# Swapping residues in a minibinder against a Cerrena zonata NAD(P)-binding protein

The target is an NAD(P)-binding protein from Cerrena zonata, or possibly one domain of it.

Target sequence: MVSWLVTGSNRGIGLGFIRKLSADPNNIVFAVTRNKSTSSDLLELESRLKNVHVLQADITDVPSLRNIATEVGKVTGGTLDVLVNNGAYLPQERADYTLDMYDGKEDLLDEDFGNFFKVNTLGVIKTINVFLPLLRKASQTSLAKIITISSGAGDSEFVVNTAFDSVAAYSVSKAAVNMVTAKYAARFKGENLLFLSISPGLVNTHPEIPEEVVLESLRPIITKFQTSYPEWDGKPLTPEQSVTTVLDIVSRLTTKDSGASLTHNGGTKDWL

The 74-residue binder starts as: MTEKEETLLRAFEILKKIYEEEDDDDDDDGGGDDDDDDFNDFFIFRKIFNYLKKYAKDNNLSNIFGEKDLSLDR

Co-folded model of the target and the binder:
């Protein structure tokens, strides 16, 4: 039996993880959501599947994380095999900003970069630290894995090559979380723990929207990305496709890979 | 109404429904929270809304789409 905890599970890629993992009865799946009462898709899964547990926590609130770590320990006998850090922050107001657009708006600059770092970087550290005792106990008998969902938008070479000049606070927070992965890998070298950052790729989490509308809306960015990635077909992945490829890659990794930042293709440069 | 306009209106109604479901708790600090803070979800969602907003303005369709219904900005 393999225990999994996934943050940011209410929708999108996180819900994709819950659906894929819970279909295997050999998994116990802890789905973390910030608001359980409004997480209707998760509650449906929990009501139907005995191997799904919906837990409420905010990854920036250590007391809430410690509460759910106690609950996990009661179910598993004090272990956790895999932690998936999927929860993130990306406010909609200034996603289109380039860095120079903050000139004269330094209070907004400080706010945005602070909020992204607090959630996307520090929230991951808080979550890892709270669950680390359970992960280290599991590591005594099998490889324990800490998987952080990152982004090609946090890779400087990708950003430069594609001229991807928006969402800068997000990009910086994901670059920072990749260093967090490396720091944990260095600290726990020699223990049976794998710390990984991995990109899910470009994923369309709203398949109900007609594909032609999605592709037309994205045409400018698709054109930009294809200049540097001409073999990419220009189509975002589905959540199921992304989750399947990420889980397949993760299944093949060992402690020799700890500290890596990988694409959804298992490489370091093939971001699309 | 053209076939393209019907498709775009259908996409707008889907996006509006998604936005209303995500905004159920009426909390200003709730948007972009860790529960549905997938970069892909947010990024694609905003690109589609901006595309529809521009299309409606450029084709004098704002009365069909509703001017307030096309705005995500606060």
């Amino acid at each position: 039996m393999v225990s999994w905890l996934v943050t940011g599970s209410n929708r999108g890629i996180g819900l994709g993880f819950i659906r894929k993992l819970s279909a295997d009865p050999n998994n116990i799946v802890f789905a973390v959501t910030r608001n359980k009462s409004t997480s209707s898709d998760l509650l449906e899964l929990e009501s139907r599947l005995k191997n799904v547990h919906v837990l409420q926590a905010d990854i920036t609130d250590v007391p809430s994380l410690r509460n759910i770590a106690t609950e996990v320990g009661k179910v598993t006998g004090g272990t956790l095999d895999v932690l998936v850090n999927n929860g993130a922050y990306l406010p909609q107001e200034r996603a289109d900003y380039t860095l120079d657009m903050y000139d004269g708006k330094e209070d907004l600059l400080d706010e945005d970069f602070g909020n992204f770092f607090k959630v996307n970087t520090l929230g991951v550290i808080k979550t890892i630290n709270v669950f680390l005792p359970l992960l280290r106990k599991a590591s005594q008998t099998s490889l324990a894995k800490i998987i952080t969902i990152s982004s090609g938008a946090g890779d400087s070479e990708f950003v430069v090559n594609t001229a991807f000049d928006s969402v800068a606070a997000y990009s910086v927070s994901k670059a920072a979380v990749n260093m967090v992965t490396a720091k944990y890998a260095a600290r726990f070298k020699g223990e049976n723990l794998l710390f990984l950052s991995i990109s899910p790729g470009l994923v369309n989490t709203h398949p109900e929207i007609p594909e032609e509308v999605v592709l037309e809306s994205l045409r400018p960015i698709i054109t930009k990305f294809q200049t540097s990635y001409p073999e990419w077909d220009g189509k975002p992945l589905t959540p199921e496709q992304s989750v399947t490829t990420v889980l397949d890659i993760v299944s093949r990794l060992t402690t020799k890979d700890s500290g890596a930042s990988l694409t959804h293709n298992g490489g370091t440069k093939d971001w699309l | 109404m053209t076939e393209k306009e019907e498709t775009l209106l259908r996409a707008f109604e889907i996006l509006k429904k998604i936005y209303e479901e995500e905004d159920d708790d009426d909390d200003d600090d709730g948007g972009g929270d860790d529960d549905d803070d997938d970069f892909n979800d947010f990024f694609i969602f905003r690109k589609i809304f901006n595309y529809l907003k521009k299309y409606a303005k450029d084709n004098n369709l704002s009365n069909i789409f509703g001017e307030k219904d096309l705005s995500l900005d606060r």

The site on the target includes a loop from P200 to P210, the helix that follows it, a hydrophobic patch around L90, F164, V167 and Y170, and the charged residues R11, R34 and D96. The binder meets it with two helices and the acidic loop between them.

All structures and binding changes here are computed predictions, not measurements. Each mutant is compared with the parent sequence, the best design so far. Swaps are always in the binder.

## N to E at position 40, K to H at position 47

Is this mutant better, worse or tied? The prediction is a tie, so the parent sequence stays.

In the binder's second helix, N40 hydrogen-bonds to the backbone of target G201 and V203. E40 loses those bonds but still rests against target L202 and V203. H47 keeps the lysine's contact with target L218 and adds I221. The losses and gains may offset each other.

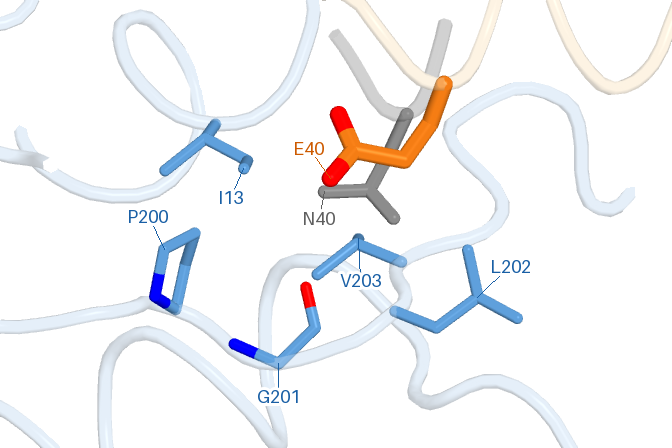
N to E at position 40, with the old side chain gray, the new one orange and target residues, including G201, L202 and V203, blue. Each close-up shows one of several predicted models, with close polar atoms joined by dashes; only those that persist from model to model count as bonds in the text.

## N to D at position 40, K to Q at position 47

Are these swaps likely to strengthen binding? No, they are predicted to be neutral, and neither is kept.

D40, close to asparagine in shape, retains the backbone bond to target V203 but not to G201. Q47 reaches target L218 and I221, as histidine does, which suggests that this position does not depend on lysine's charge.

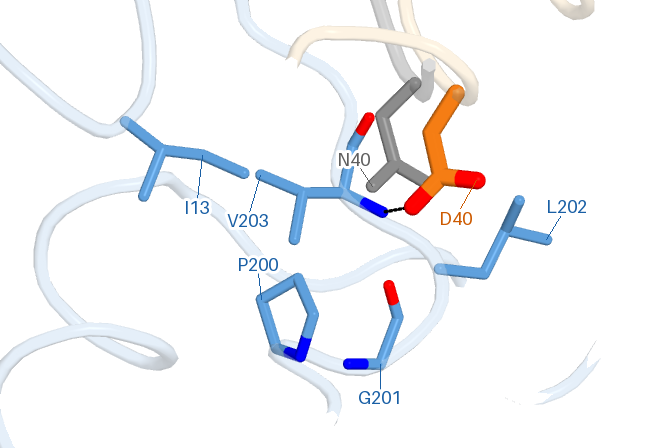
N to D at position 40, near target G201, L202 and V203.

## D to N at position 34, N to L at position 40

Does this pair strengthen binding to the target? No, modelled binding stays about the same, and the parent sequence stands.

In the binder's loop, D34 lies against target R34, whereas N34 only grazes it. Leucine's side chain cannot hydrogen-bond, and L40 keeps only the contact with target L202. The asparagine's bonds seem dispensable, although a new bond from binder D37 to target Y170 may compensate.

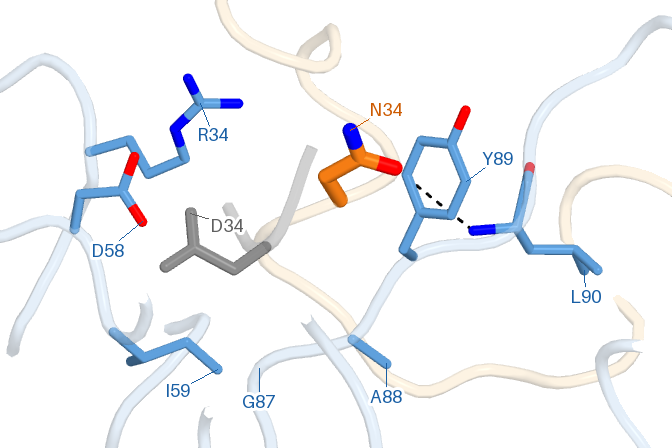
D to N at position 34, near target R34, A88 and L90.

## D to I at position 34, N to V at position 40

Would these swaps make the binder better or worse? Neither, by the prediction, so they are left behind.

I34 adds hydrophobic contacts with target I59 and V119 while still touching R34. V40, like leucine, gives up the backbone bonds and meets only target L202. The extra nonpolar contact in the loop brings no net benefit in this pairing.

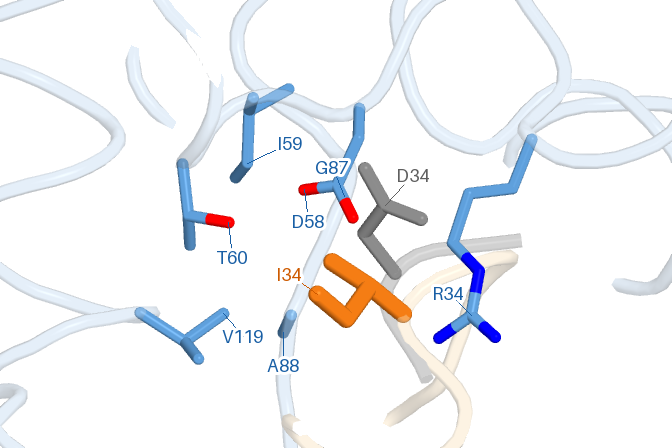
D to I at position 34, near target R34, I59 and V119.

## I to N at position 18, I to Y at position 48

Should this pair go into affinity maturation? No; it is predicted to undermine binding.

In the parent sequence, I18 on the first helix touches target H206, and I48 on the second fits against target I209, V214 and S217. The mutant cannot be placed reliably, so its contacts are unknown. Asparagine may remove useful hydrophobic surface, or tyrosine may be too bulky, but neither swap can be singled out.

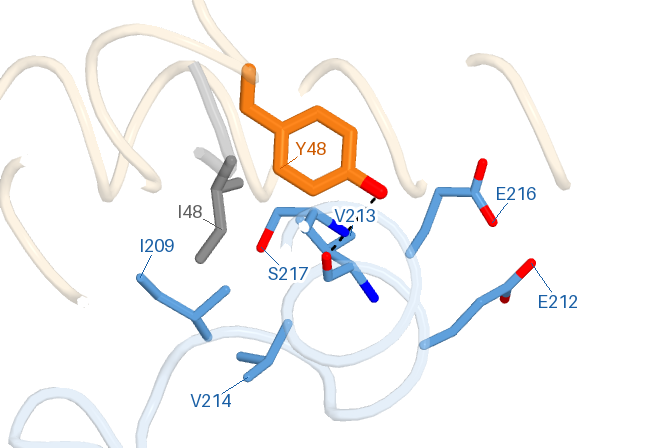
I to Y at position 48, with target I209, V214 and S217.

## E to Y at position 22, F to L at position 45

Does this mutant rate as better, worse or tied? Far better in the prediction, and it becomes the parent sequence.

E22 forms a salt bridge with target R11, while Y22 lies against that arginine, a common pairing for aromatic rings. L45 settles against target H206, which phenylalanine only brushes. Binder I18 also gains target I209, and binder F43 gains target L202. Closer packing plausibly outweighs the lost salt bridge, though the credit belongs to the pair.

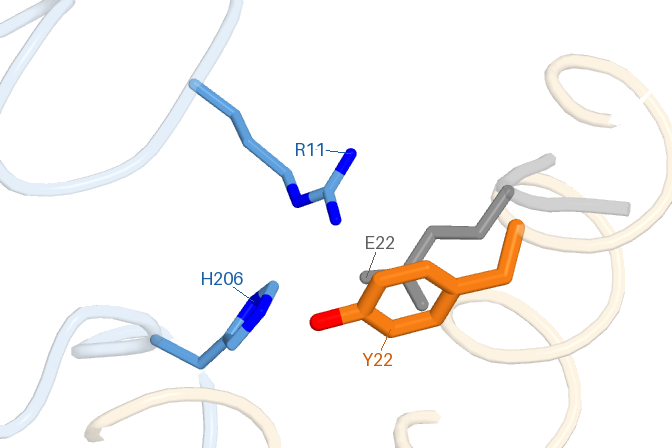
E to Y at position 22, near target R11 and H206.

## D to E at position 36, I to A at position 48

Is this mutant likely to bind more strongly? No, predicted binding weakens, and both swaps are dropped.

D36 touches target N10 and bonds to the backbone of target R34, whereas E36 merely skims target A88. A48 loses the isoleucine's contacts with target I209 and V214, and the binder shifts position. Alanine is probably too small to fill this spot, although the loop swap may also contribute.

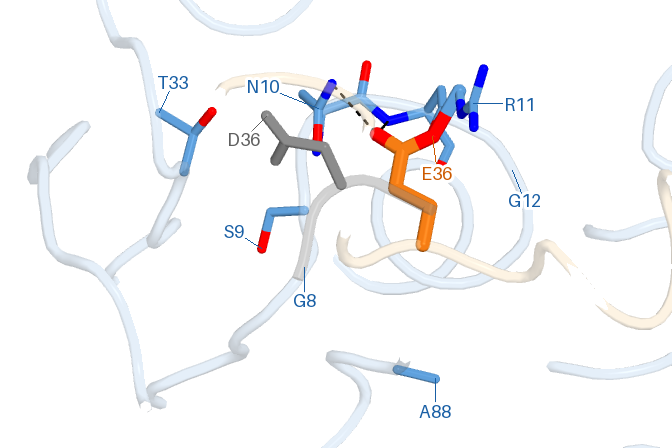
D to E at position 36, near target N10, R11 and A88.

## L to H at position 8, D to S at position 41

Do these swaps strengthen binding? Yes, computed binding improves, and both enter the parent sequence.

H8 touches target V213, as leucine does. S41 gives up the aspartate's salt bridge with target R11, keeps its hydrogen bond to target T205 and adds one to H206. A small hydroxyl side chain may suit this loop better than a carboxylate. New contacts elsewhere, including binder A11 with target P210, could also help.

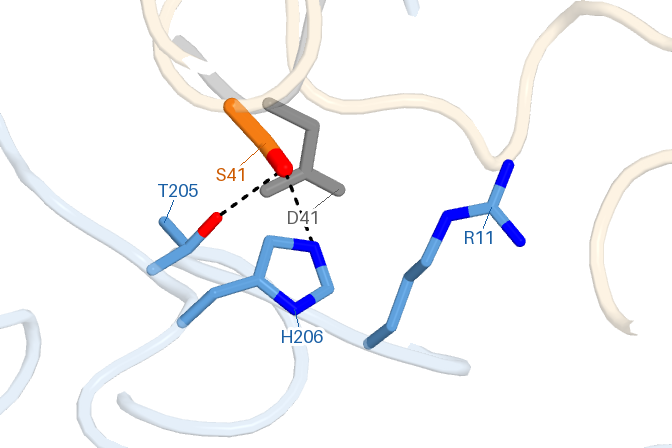
D to S at position 41, near target R11, T205 and H206.

## Y to F at position 22, F to W at position 43

Would this pair improve binding or worsen it? The model predicts neither, so the parent sequence is unchanged.

F22 stays against target R11 but lacks the hydroxyl through which Y22 now bonds to target H206. W43 keeps target F164 and I221 and adds L202. The ring at position 22 may matter more than its hydroxyl, unless tryptophan masks a loss.

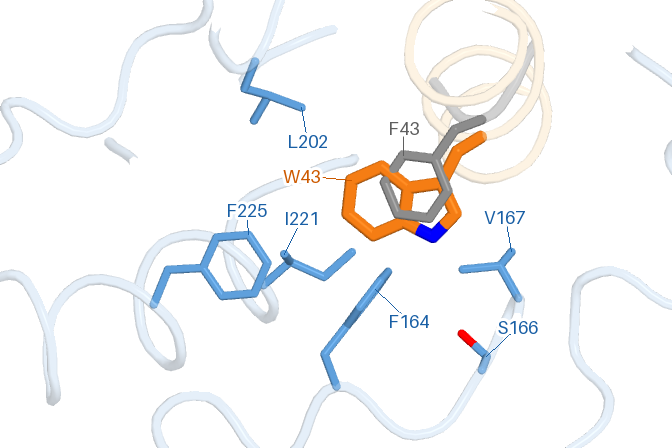
F to W at position 43, near target F164, L202 and I221.

## I to Q at position 18, D to E at position 34

Do these swaps belong in affinity maturation? No; they are expected to weaken binding.

I18 sits against target H206 and I209. Q18 leaves both and hydrogen-bonds to target E208, while binder Y22 loses its bond to target H206. E34 makes fuller contact with target R34. Since position 34 tolerates other swaps, losing the hydrophobic isoleucine is the likelier cause, though it is not isolated.

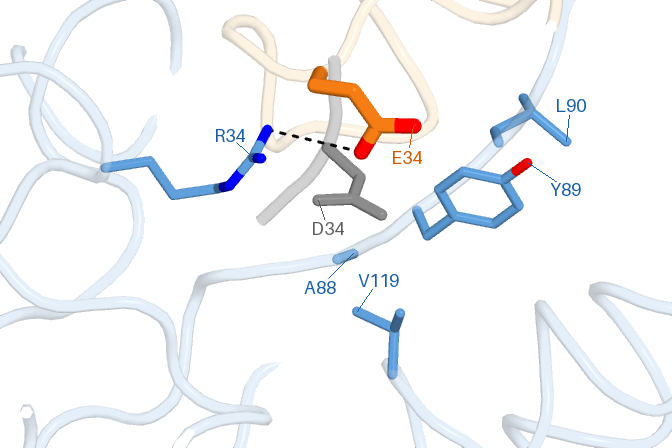
D to E at position 34, near target R34, A88 and Y89.

## D to M at position 37, F to W at position 42

Better, worse or a tie for this mutant? It is predicted to be better and becomes the parent sequence.

F42 contacts target L90 and Q92, and the larger W42 extends to target A95 and V167 as well. Position 37 hardly meets the target with either side chain. Broader coverage by tryptophan is a plausible explanation, but removing a charge from the acidic loop may matter too.

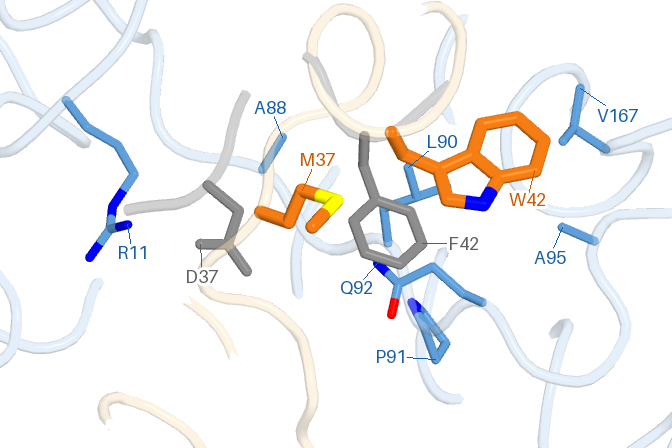
F to W at position 42 and D to M at position 37, near target L90, Q92, A95 and V167.

## T to I at position 7, E to D at position 21

Is stronger binding likely with this pair? No, the predicted effect is neutral, and neither swap is retained.

I7 rests on target P210 just as threonine does. E21 has no stable partner on the target, while D21 gains a backbone hydrogen bond with target R11. That bond brings no evident benefit, perhaps because water competes for the same groups.

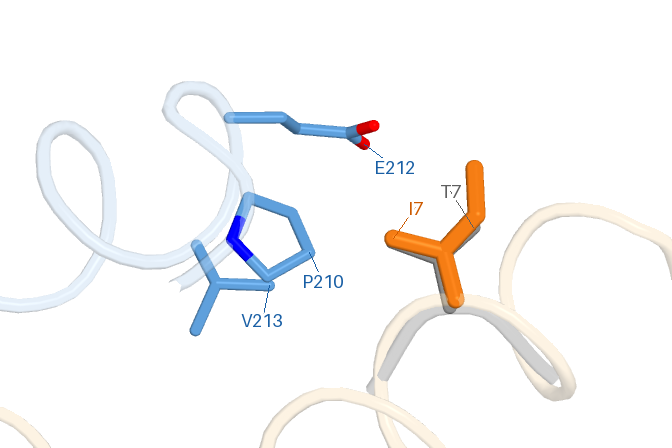
T to I at position 7, near target P210, E212 and V213.

## T to I at position 7, I to L at position 44

Does this mutant bind more strongly? No, computed binding is about the same, so the parent sequence remains.

I7 again touches only target P210. L44 keeps target N204 and trades L202 for L218. Leucine and isoleucine are equal in size, and one hydrophobic contact seems to substitute for the other.

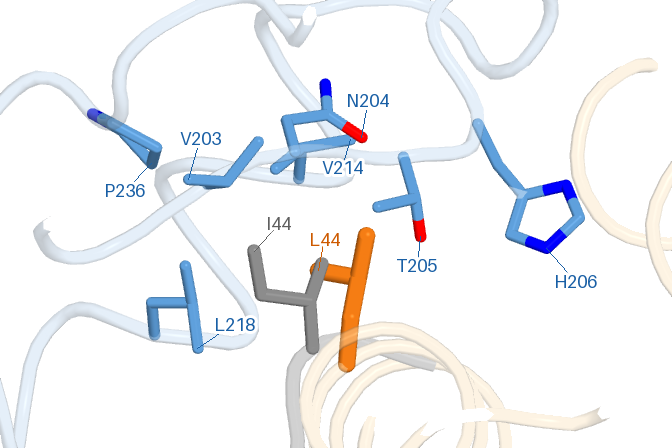
I to L at position 44, near target N204 and L218.

## A to Y at position 11, F to Y at position 39

Would two tyrosines make the binder better or worse? Far worse, according to the prediction, and both are discarded.

A11 lies close to target P210 and V213. Y11 bonds to target E212 and keeps V213, but binder T7 loses target P210, and binder H8 and Y51 lose target V213. The large ring may push its neighbors away. Y39 loses target F164, possibly because its hydroxyl suits the hydrophobic patch poorly. Either swap, or both, could be responsible.

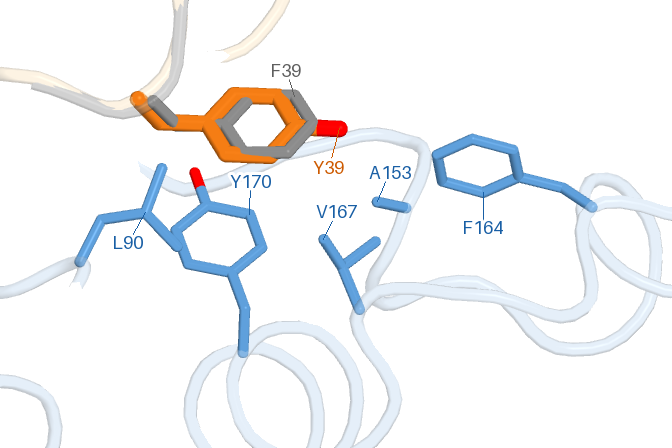
F to Y at position 39, near target L90, F164, V167 and Y170.

## R to H at position 10, D to N at position 36

Should these swaps go into affinity maturation? They are optional, as predicted binding seems unaffected, and the parent sequence stays.

Before and after, position 10 only grazes target P210, and position 36 only grazes target R11 and R34. With so little contact, neither charge appears to contribute much.

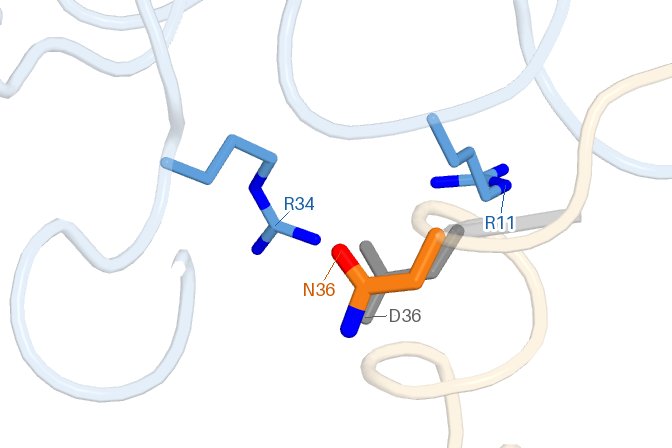
D to N at position 36, near target R11 and R34.

## What this target wants from a binder

The best design carries H8, Y22, M37, S41, W42 and L45, and is predicted to bind far better than the start, with a confidently modelled interface.

Final sequence: MTEKEETHLRAFEILKKIYEEYDDDDDDDGGGDDDDMDFNSWFILRKIFNYLKKYAKDNNLSNIFGEKDLSLDR

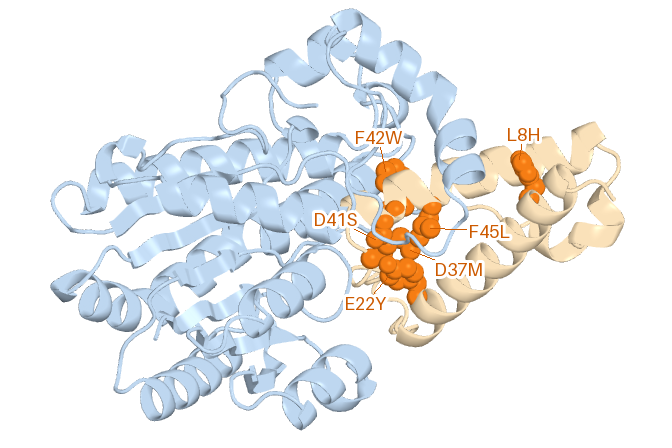
The final complex, with the target pale blue, the binder pale orange and side chains that differ from the start as orange spheres.

The predictions favor aromatic side chains at binder positions 39, 42 and 43, covering target L90, F164 and V167, and another at position 22 against target R11. They favor medium aliphatic side chains at positions 18, 44, 45 and 48, along the target stretch from L202 to S217, and a small hydrogen-bonding residue at position 41 beside target T205. Binder positions 7, 10, 21, 40 and 47 appear tolerant.

They argue against polar residues at position 18, much smaller or larger ones at 48, bulk at 11 and a hydroxyl at 39. Because the swaps come in pairs, each preference is an inference. Overall, the modelled interface seems to reward well-fitted packing more reliably than an extra hydrogen bond or salt bridge.